# Fitting a minibinder to a bacterial acetaldehyde dehydrogenase

A proline set within a helix marks this site on a bacterial acetaldehyde dehydrogenase, among hydrophobic side chains and scattered charges. A 71-residue minibinder faces it with its first and third helices. All structures and binding effects described here come from computational prediction rather than experiment.

Target sequence, possibly one domain of the enzyme: MGTELDLTLAATVPIVTAVARSGTVSYAEVVSSISSKSASPGTRAGIDEFIETAAAALQVDGGAQRAKAIMVLNSAEPPIMMRNTVYCLVDGGVDHQRIESDVLAMVERVRESVPGYRLKQRIQFETFSSQNPLHIPETGKFTGSRVSVLVEVTGAGATS

Starting binder: MSKAFKIFHAIYKIGEKFAGKKDYKEFEKEAKKAYNKIKGEDDEDDDDEDSGISRTVFYAALLSAALLYFN

A model of the two together, with the target as the first chain:
Amino acid sequence: MGTELDLTLAATVPIVTAVARSGTVSYAEVVSSISSKSASPGTRAGIDEFIETAAAALQVDGGAQRAKAIMVLNSAEPPIMMRNTVYCLVDGGVDHQRIESDVLAMVERVRESVPGYRLKQRIQFETFSSQNPLHIPETGKFTGSRVSVLVEVTGAGATS
Amino acid sequence: MSKAFKIFHAIYKIGEKFAGKKDYKEFEKEAKKAYNKIKGEDDEDDDDEDSGISRTVFYAALLSAALLYFN
């Protein structure tokens, strides 16, 4: 569990900082998909610690106003590499091309130290306007952009 | 609070302190001091060799902070 948390932080916090250079990140969410075979079976407390620590890091160091982390254990055969999906809600008035450039530059920089770190898909953008806002139960209407970044990490299953 | 969180937070706070300054070597020196102190705070690692994961986290934090704060 500790190794997965370490890799998740290394893979995801820099992405949030790169997005935050262009605007206010009102919410960041990370979904970490980890092979059930490579993860040490933890107690629920170990999973809770992962969730709490990753969310805190995304806020405190990543710069998101609010953050959440979700862990998904997958049973894929053969085991697949750890995947992290980073979602950022960025308040309106931002340049998607600048965000894309900053995130790509950050991924390339972090790749120097994180084994197998790579972008798996083109960075995705979705715009929410005042005419078609995103409705968030906790905070109401959101206008701006959702940025979605999918990265893969060699992780605990380094040989796969 | 995990060791990785402490490392990331310490490195980013140091980077913020040096933001806008062209003194990358001093940033790196202070970052290494903080990393070594965090490694020594736990009774766990008395030998001189680091695990690959701790170094991975340190350099991820260092390199990302460098990009973030040294333009």

Mutations always refer to the binder. Each design is built on and compared with the reference, the best sequence so far, which is initially the starting binder.

## Design 1

What do p.Ser64Gly and p.Leu68Tyr do in the third helix?

Prediction: Together they greatly diminish binding. In the reference, binder Ser64 rests against target Pro14 and Met106, and binder Leu68 against target Thr17 and Arg21. Glycine may loosen the helix, or tyrosine may crowd its neighbours, but the model cannot place this variant reliably.

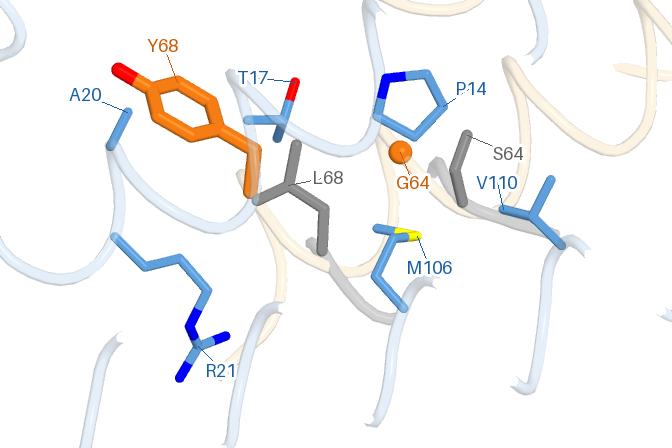
Mutations p.Leu68Tyr and p.Ser64Gly near target Pro14, Thr17, Arg21 and Met106, with old side chains gray, new ones orange and target residues blue. Only one of the repeated predictions is pictured each time, with dashes for its possible hydrogen bonds; only those that persist from model to model count as bonds in the text.

## Design 2

How does the binder fare with p.His9Phe, p.Ile53Tyr and p.Val57Lys?

Prediction: It is expected to be a much weaker binder, with no dependable placement. Phenylalanine cannot make the hydrogen bond from binder His9 to target Asp61. The other mutations put larger side chains where binder Ile53 and Val57 meet target Asp6. Any of these could contribute.

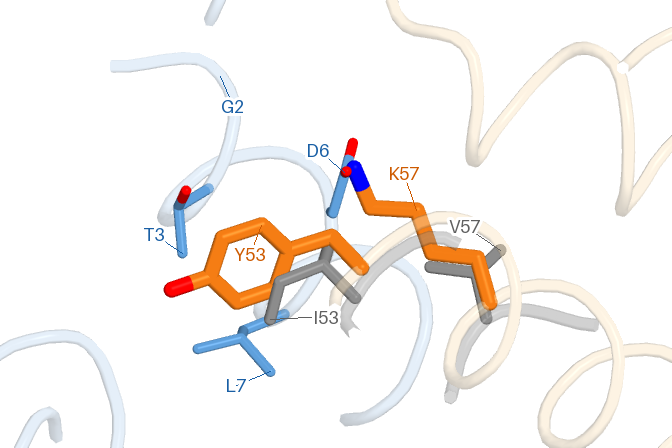
Mutations p.Ile53Tyr and p.Val57Lys, overlaid on the reference pose, near target Thr3, Asp6 and Leu7.

## Design 3

What follows from p.Tyr12Phe with p.Thr56Ala?

Prediction: The design is less likely to bind, by the model, and its position is uncertain. Binder Tyr12, in the first helix, lies against target Val13, Thr17 and Asp61, whose polar members may suit its hydroxyl. Alanine also offers less surface than binder Thr56 to target Val114.

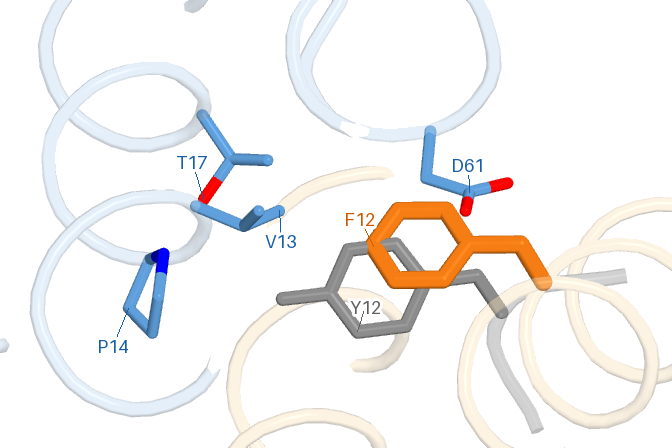
Mutation p.Tyr12Phe near target Val13, Thr17 and Asp61.

## Design 4

What is the effect of p.Phe5Ile, p.Ile53Lys and p.Tyr59Leu?

Prediction: They sharply diminish binding, leaving no trustworthy pose. Binder Phe5 covers target Thr53, Ala56 and Ala57, small residues that may suit a broad ring better than isoleucine. However, lysine also replaces binder Ile53 beside target Thr3 and Asp6, and binder Tyr59 had grazed target Ser113, so the cause is unresolved.

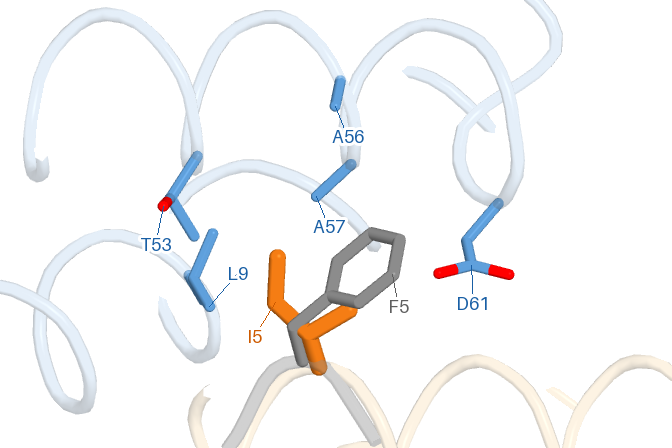
Mutation p.Phe5Ile near target Thr53, Ala56 and Ala57.

## Design 5

How do the neighbouring mutations p.Leu63Tyr and p.Ser64Asp perform?

Prediction: This design is far less likely to bind, by the model, which finds no convincing arrangement. Tyrosine adds bulk where binder Leu63 meets target Arg109. Aspartate brings a charge toward target Pro14 and Met106, nonpolar side chains that would probably compensate poorly for its lost water.

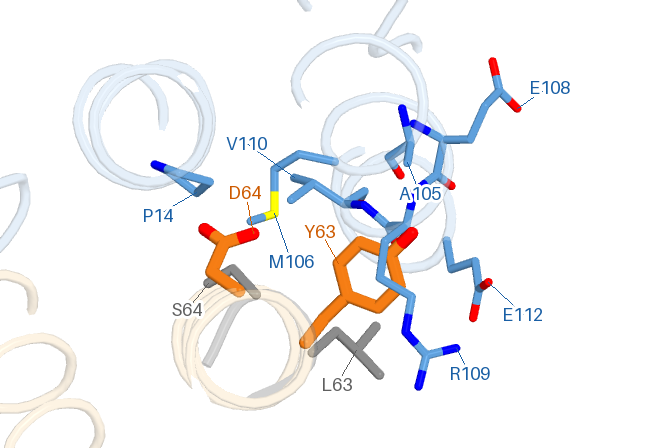
Mutations p.Leu63Tyr and p.Ser64Asp, overlaid on the reference pose, near target Pro14, Met106 and Arg109.

## Design 6

What happens with p.Ile53Ala and p.Thr56Ile?

Prediction: The pair boosts binding and is carried forward in the new reference. Binder Ala53 still meets target Thr3 and Asp6. Binder Ile56 keeps threonine's contact with target Val114 and adds Leu7 and Pro115, plausibly a better hydrophobic match, although the mutations are not separated here. Meanwhile, binder Phe8 leaves target Ala10, and binder Tyr12 leaves target Val13.

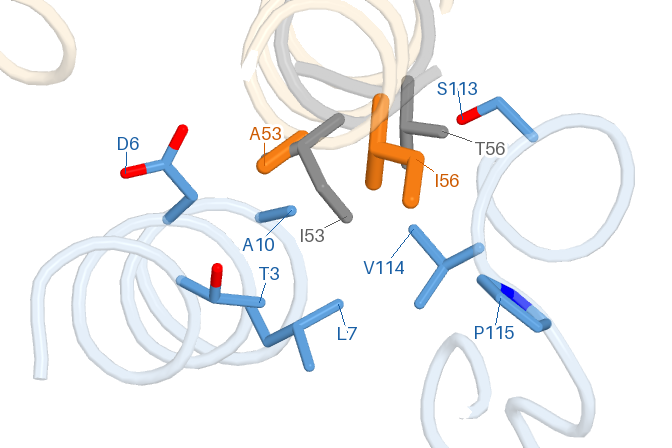
Mutations p.Thr56Ile and p.Ile53Ala near target Thr3, Asp6, Leu7, Val114 and Pro115.

## Design 7

What does p.Ser64Thr do by itself?

Prediction: It makes for a much weaker binder, with no reliable pose. Threonine adds just a methyl group where binder Ser64 meets target Pro14 and Met106. That branch may fit awkwardly in this particular reference, but the contacts do not explain so large an effect.

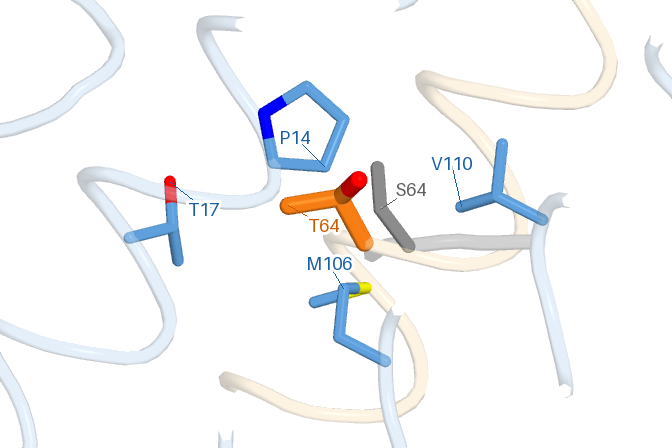
Mutation p.Ser64Thr near target Pro14, Thr17 and Met106.

## Design 8

How do p.Phe8Thr, p.Asp48Glu and p.Ser54Ala act together?

Prediction: They greatly diminish binding, and the binder's placement becomes unclear. The ring of binder Phe8 had lain against target Leu9, Val13 and Pro14. Binder Asp48 had no lasting contact, and binder Ser54 only brushed target Asp6. Losing the ring is the most visible change, but that does not establish it as the cause.

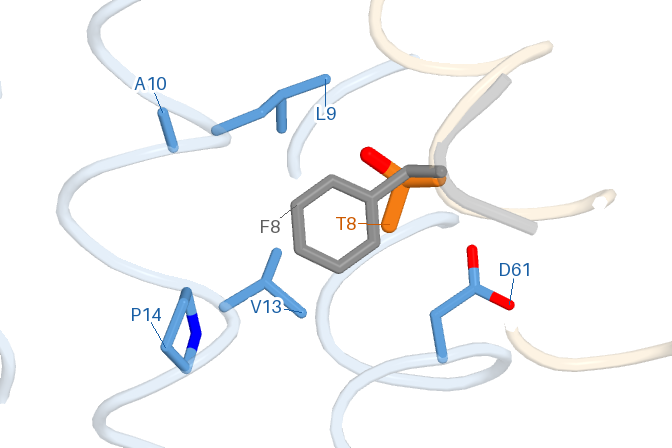
Mutation p.Phe8Thr near target Leu9, Val13 and Pro14.

## Design 9

What comes of p.Met1Gln and p.Ile56Ala?

Prediction: A much weaker binder is expected. Binder Gln1 loses methionine's contact with target Thr53, while binder Ala56 keeps target Val114 but loses Leu7 and Pro115. The binder's Ala60 also gives up its backbone hydrogen bond to target Ser113. Small gains, including a hydrogen bond from binder Tyr12 to target Thr17, apparently fail to offset the lost hydrophobic packing.

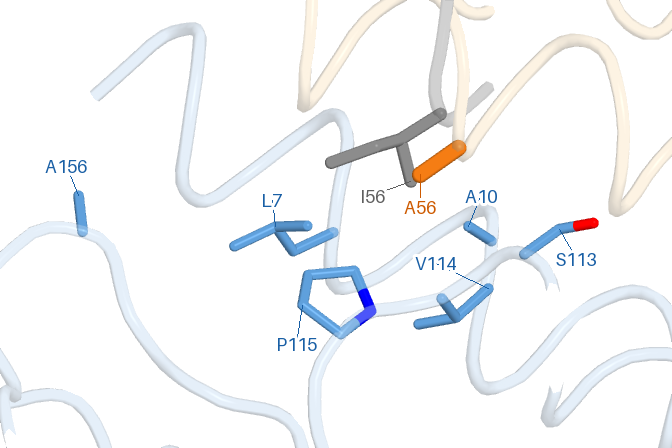
Mutation p.Ile56Ala near target Leu7, Val114 and Pro115.

## Design 10

Where do p.Phe5Asp, p.Asp50Arg and p.Ala66Gly leave the binder?

Prediction: It is far less likely to bind, by the model, and has no credible pose. Aspartate replaces binder Phe5 over the largely nonpolar patch of target Thr53, Ala56, Ala57 and Val60, probably a poor setting for a charge. Binder Asp50 and Ala66 only skimmed the target, though glycine could also destabilize the helix.

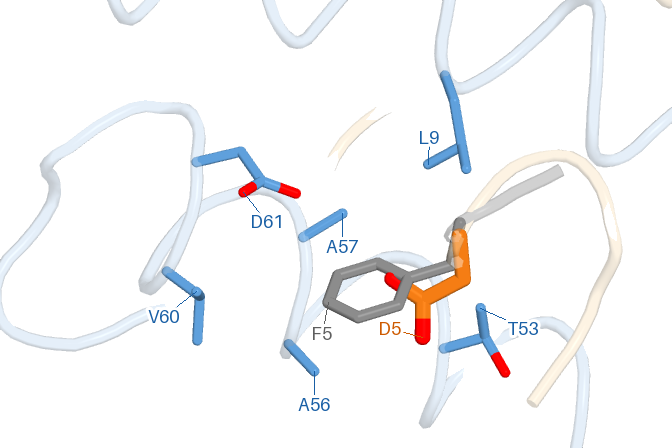
Mutation p.Phe5Asp near target Thr53, Ala56, Ala57 and Val60.

## Design 11

What results from p.Ala53Leu, p.Ser54Lys and p.Val57Lys?

Prediction: These mutations diminish binding by a wide margin. All three binder positions lie by target Asp6, so lysines might seem attractive, yet no dependable complex emerges. The helices may approach too closely here for several longer side chains.

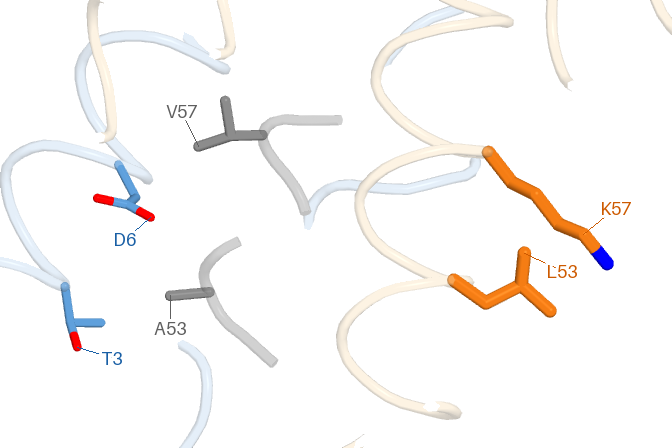
Mutations p.Ala53Leu and p.Val57Lys, overlaid on the reference pose, near target Thr3 and Asp6.

## Design 12

How does the binder respond to p.Asp50Ser, p.Tyr59Asn and p.Leu63Ala?

Prediction: It is expected to be a stronger binder and becomes the reference, keeping all three mutations. Binder Asn59 hydrogen-bonds to the backbone of target Ser113, which tyrosine only grazed. Binder Ala63 retains target Arg109 and adds Val110, suggesting a closer approach, while binder Ser50 makes no lasting contact.

Elsewhere, binder Tyr12 regains target Val13, binder Ile56 loses target Pro115, and binder Ala60 loses its backbone bond to target Ser113. No single mutation can take the credit.

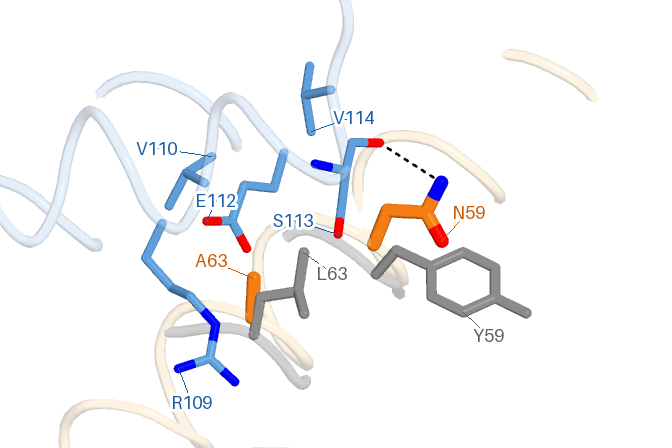
Mutations p.Leu63Ala and p.Tyr59Asn near target Arg109, Val110 and Ser113.

## Design 13

What does p.Leu67Phe do near the binder's C-terminus?

Prediction: Binding is about unchanged, and the reference stays. Like leucine, binder Phe67 lies against target Ala105 and Met106, but it trades target Arg109 for Arg21. Either hydrophobic side chain seems adequate.

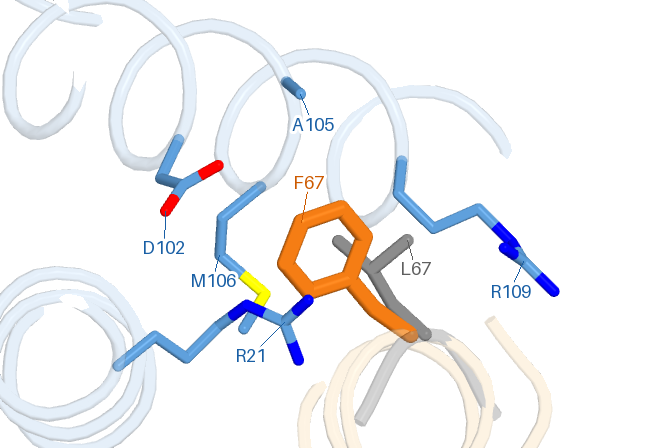
Mutation p.Leu67Phe near target Arg21, Ala105, Met106 and Arg109.

## Design 14

What does p.Phe8Thr do by itself?

Prediction: It boosts binding and joins the reference. Binder Thr8 gives up the ring's contacts with target Leu9, Val13 and Pro14 and touches Asp61 instead. Binder Ala4 now reaches target Leu5, and binder Val57 reaches target Leu9 and Ala10, so removing the ring may let both helices settle closer. The predicted loss in design 8 thus probably reflects its other mutations or its earlier reference.

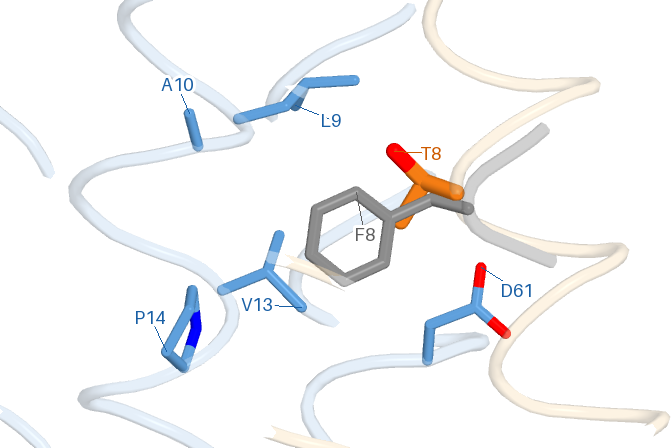
Mutation p.Phe8Thr near target Leu9, Val13, Pro14 and Asp61.

## Design 15

How do p.Glu49Asn and p.Asn59Arg affect the binder?

Prediction: The design is less likely to bind, by the model. Binder Asn49, shorter than glutamate, no longer holds target Thr3 and Ala156. Binder Arg59 still touches target Ser113 but lacks asparagine's hydrogen bond to its backbone, and binder Phe5 loses target Val60. Either mutation could be responsible.

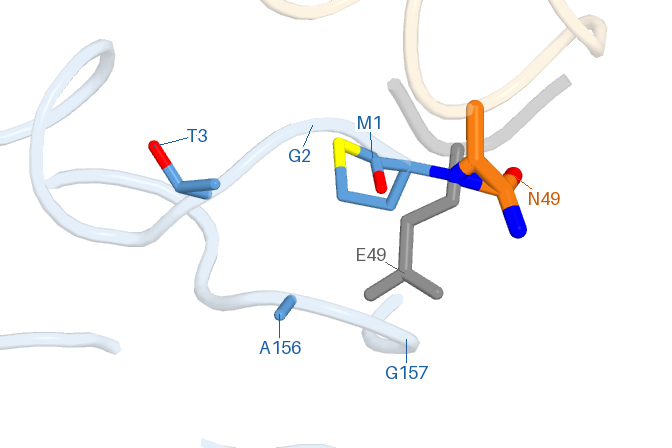
Mutation p.Glu49Asn near target Thr3 and Ala156.

## Design 16

What happens when p.Lys3Arg accompanies p.Leu67Phe?

Prediction: The design binds about as well as the reference, which is retained. Neither residue at binder position 3 engages the target steadily. Binder Phe67 adds target Arg21 while keeping Ala105, Met106 and Arg109, showing that an extra contact need not improve the predicted result.

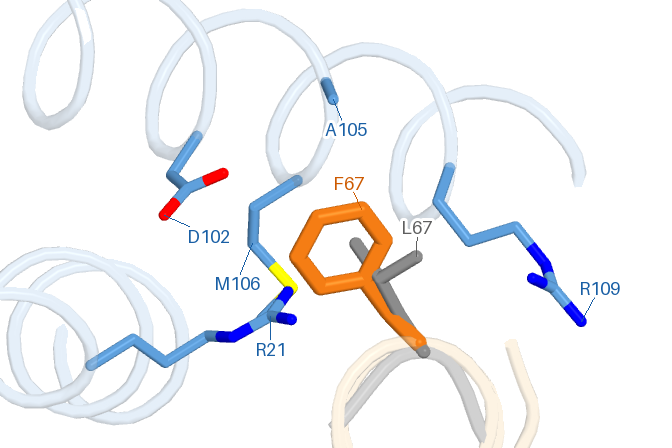
Mutation p.Leu67Phe near target Arg21, Ala105, Met106 and Arg109.

## Design 17

What is the effect of p.Ala4Ser, p.Asp45Glu and p.Ala60Tyr?

Prediction: A far weaker binder is expected, with no reliable placement. Binder Ala60 sits directly against target Ala10, where a tyrosine ring could force the helices apart. Serine also adds polarity where binder Ala4 meets target Leu5 and Asp6, whereas binder Asp45, in a loop, had no lasting contact. Crowding is plausible but unproven.

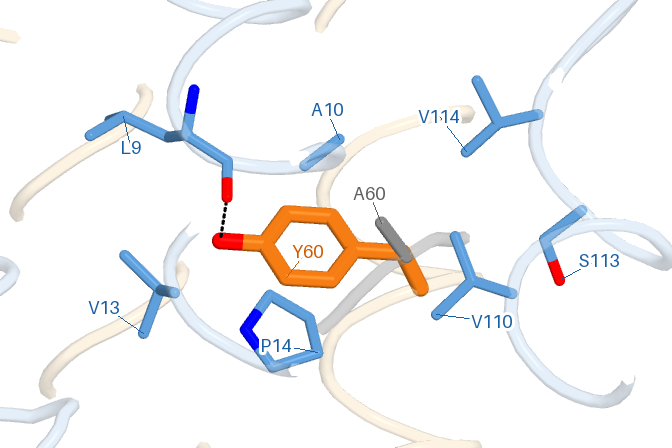
Mutation p.Ala60Tyr near target Ala10, Val110 and Ser113.

## Design 18

How do p.Gly52Ala, p.Ser64Thr and p.Ala66Ser perform together?

Prediction: Binding is roughly unchanged, so the reference stands. Binder Thr64 keeps target Pro14 and Met106 and adds Thr17. Binder Ala52 brushes target Ala156, and binder Ser66, like alanine, just reaches target Arg109. Unlike in design 7, threonine is accommodated, perhaps because of the intervening or accompanying mutations.

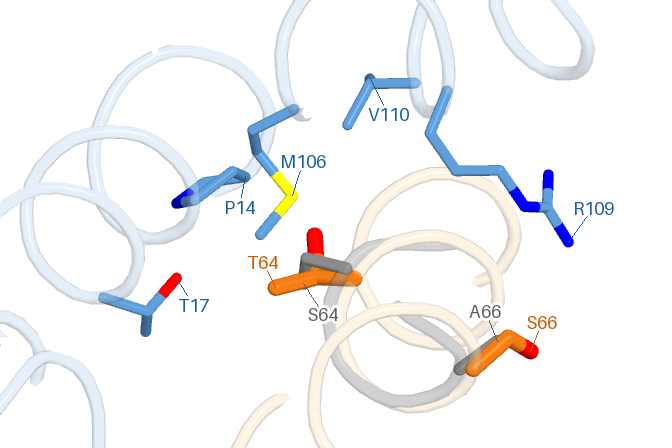
Mutations p.Ser64Thr and p.Ala66Ser near target Pro14, Thr17, Met106 and Arg109.

## The overall best design

Design 14 is expected to be a much stronger binder than the starting sequence, and its interface is modelled with confidence. It carries p.Phe8Thr, p.Asp50Ser, p.Ile53Ala, p.Thr56Ile, p.Tyr59Asn and p.Leu63Ala.

Final binder: MSKAFKITHAIYKIGEKFAGKKDYKEFEKEAKKAYNKIKGEDDEDDDDESSGASRIVFNAALASAALLYFN

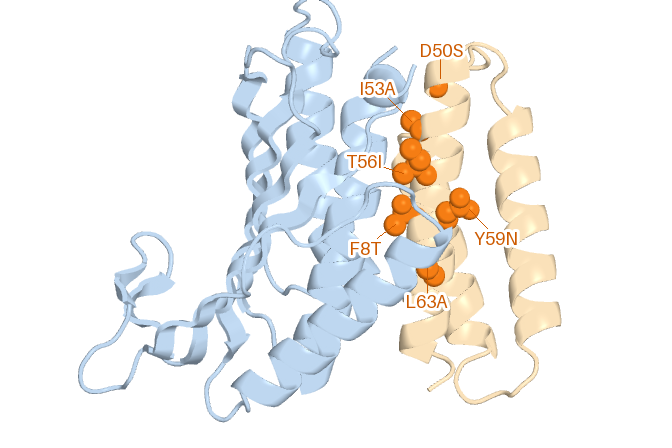
The final complex, with the target pale blue, the binder pale orange and side chains that differ from the start as orange spheres.

## What this target wants from a binder

On the binder's first helix, the predictions favor aromatic Phe5 over the target patch around Ala56 and Ala57, with small Thr8, hydrogen-bonding His9 and Tyr12 around target Asp61.

On the third helix, they favor compact binder residues where the chains approach closely: Ala53 and Val57 by target Asp6, Ala60 by target Ala10, Ala63 by target Val110, and Ser64 by target Pro14. Hydrophobic binder residues Ile56, Leu67 and Leu68 cover target Leu7, Met106 and Thr17 respectively, and phenylalanine also serves at binder position 67. Binder Glu49 reaches target Thr3 and Ala156, while binder Asn59 supplies a hydrogen bond to the backbone of target Ser113.

The predictions disfavor added bulk at the close-packed positions, charges against nonpolar patches, and alanine at binder position 56. Most of these preferences are inferred from combined mutations, and threonine at binder positions 8 and 64 shows how much a predicted effect can depend on the surrounding sequence.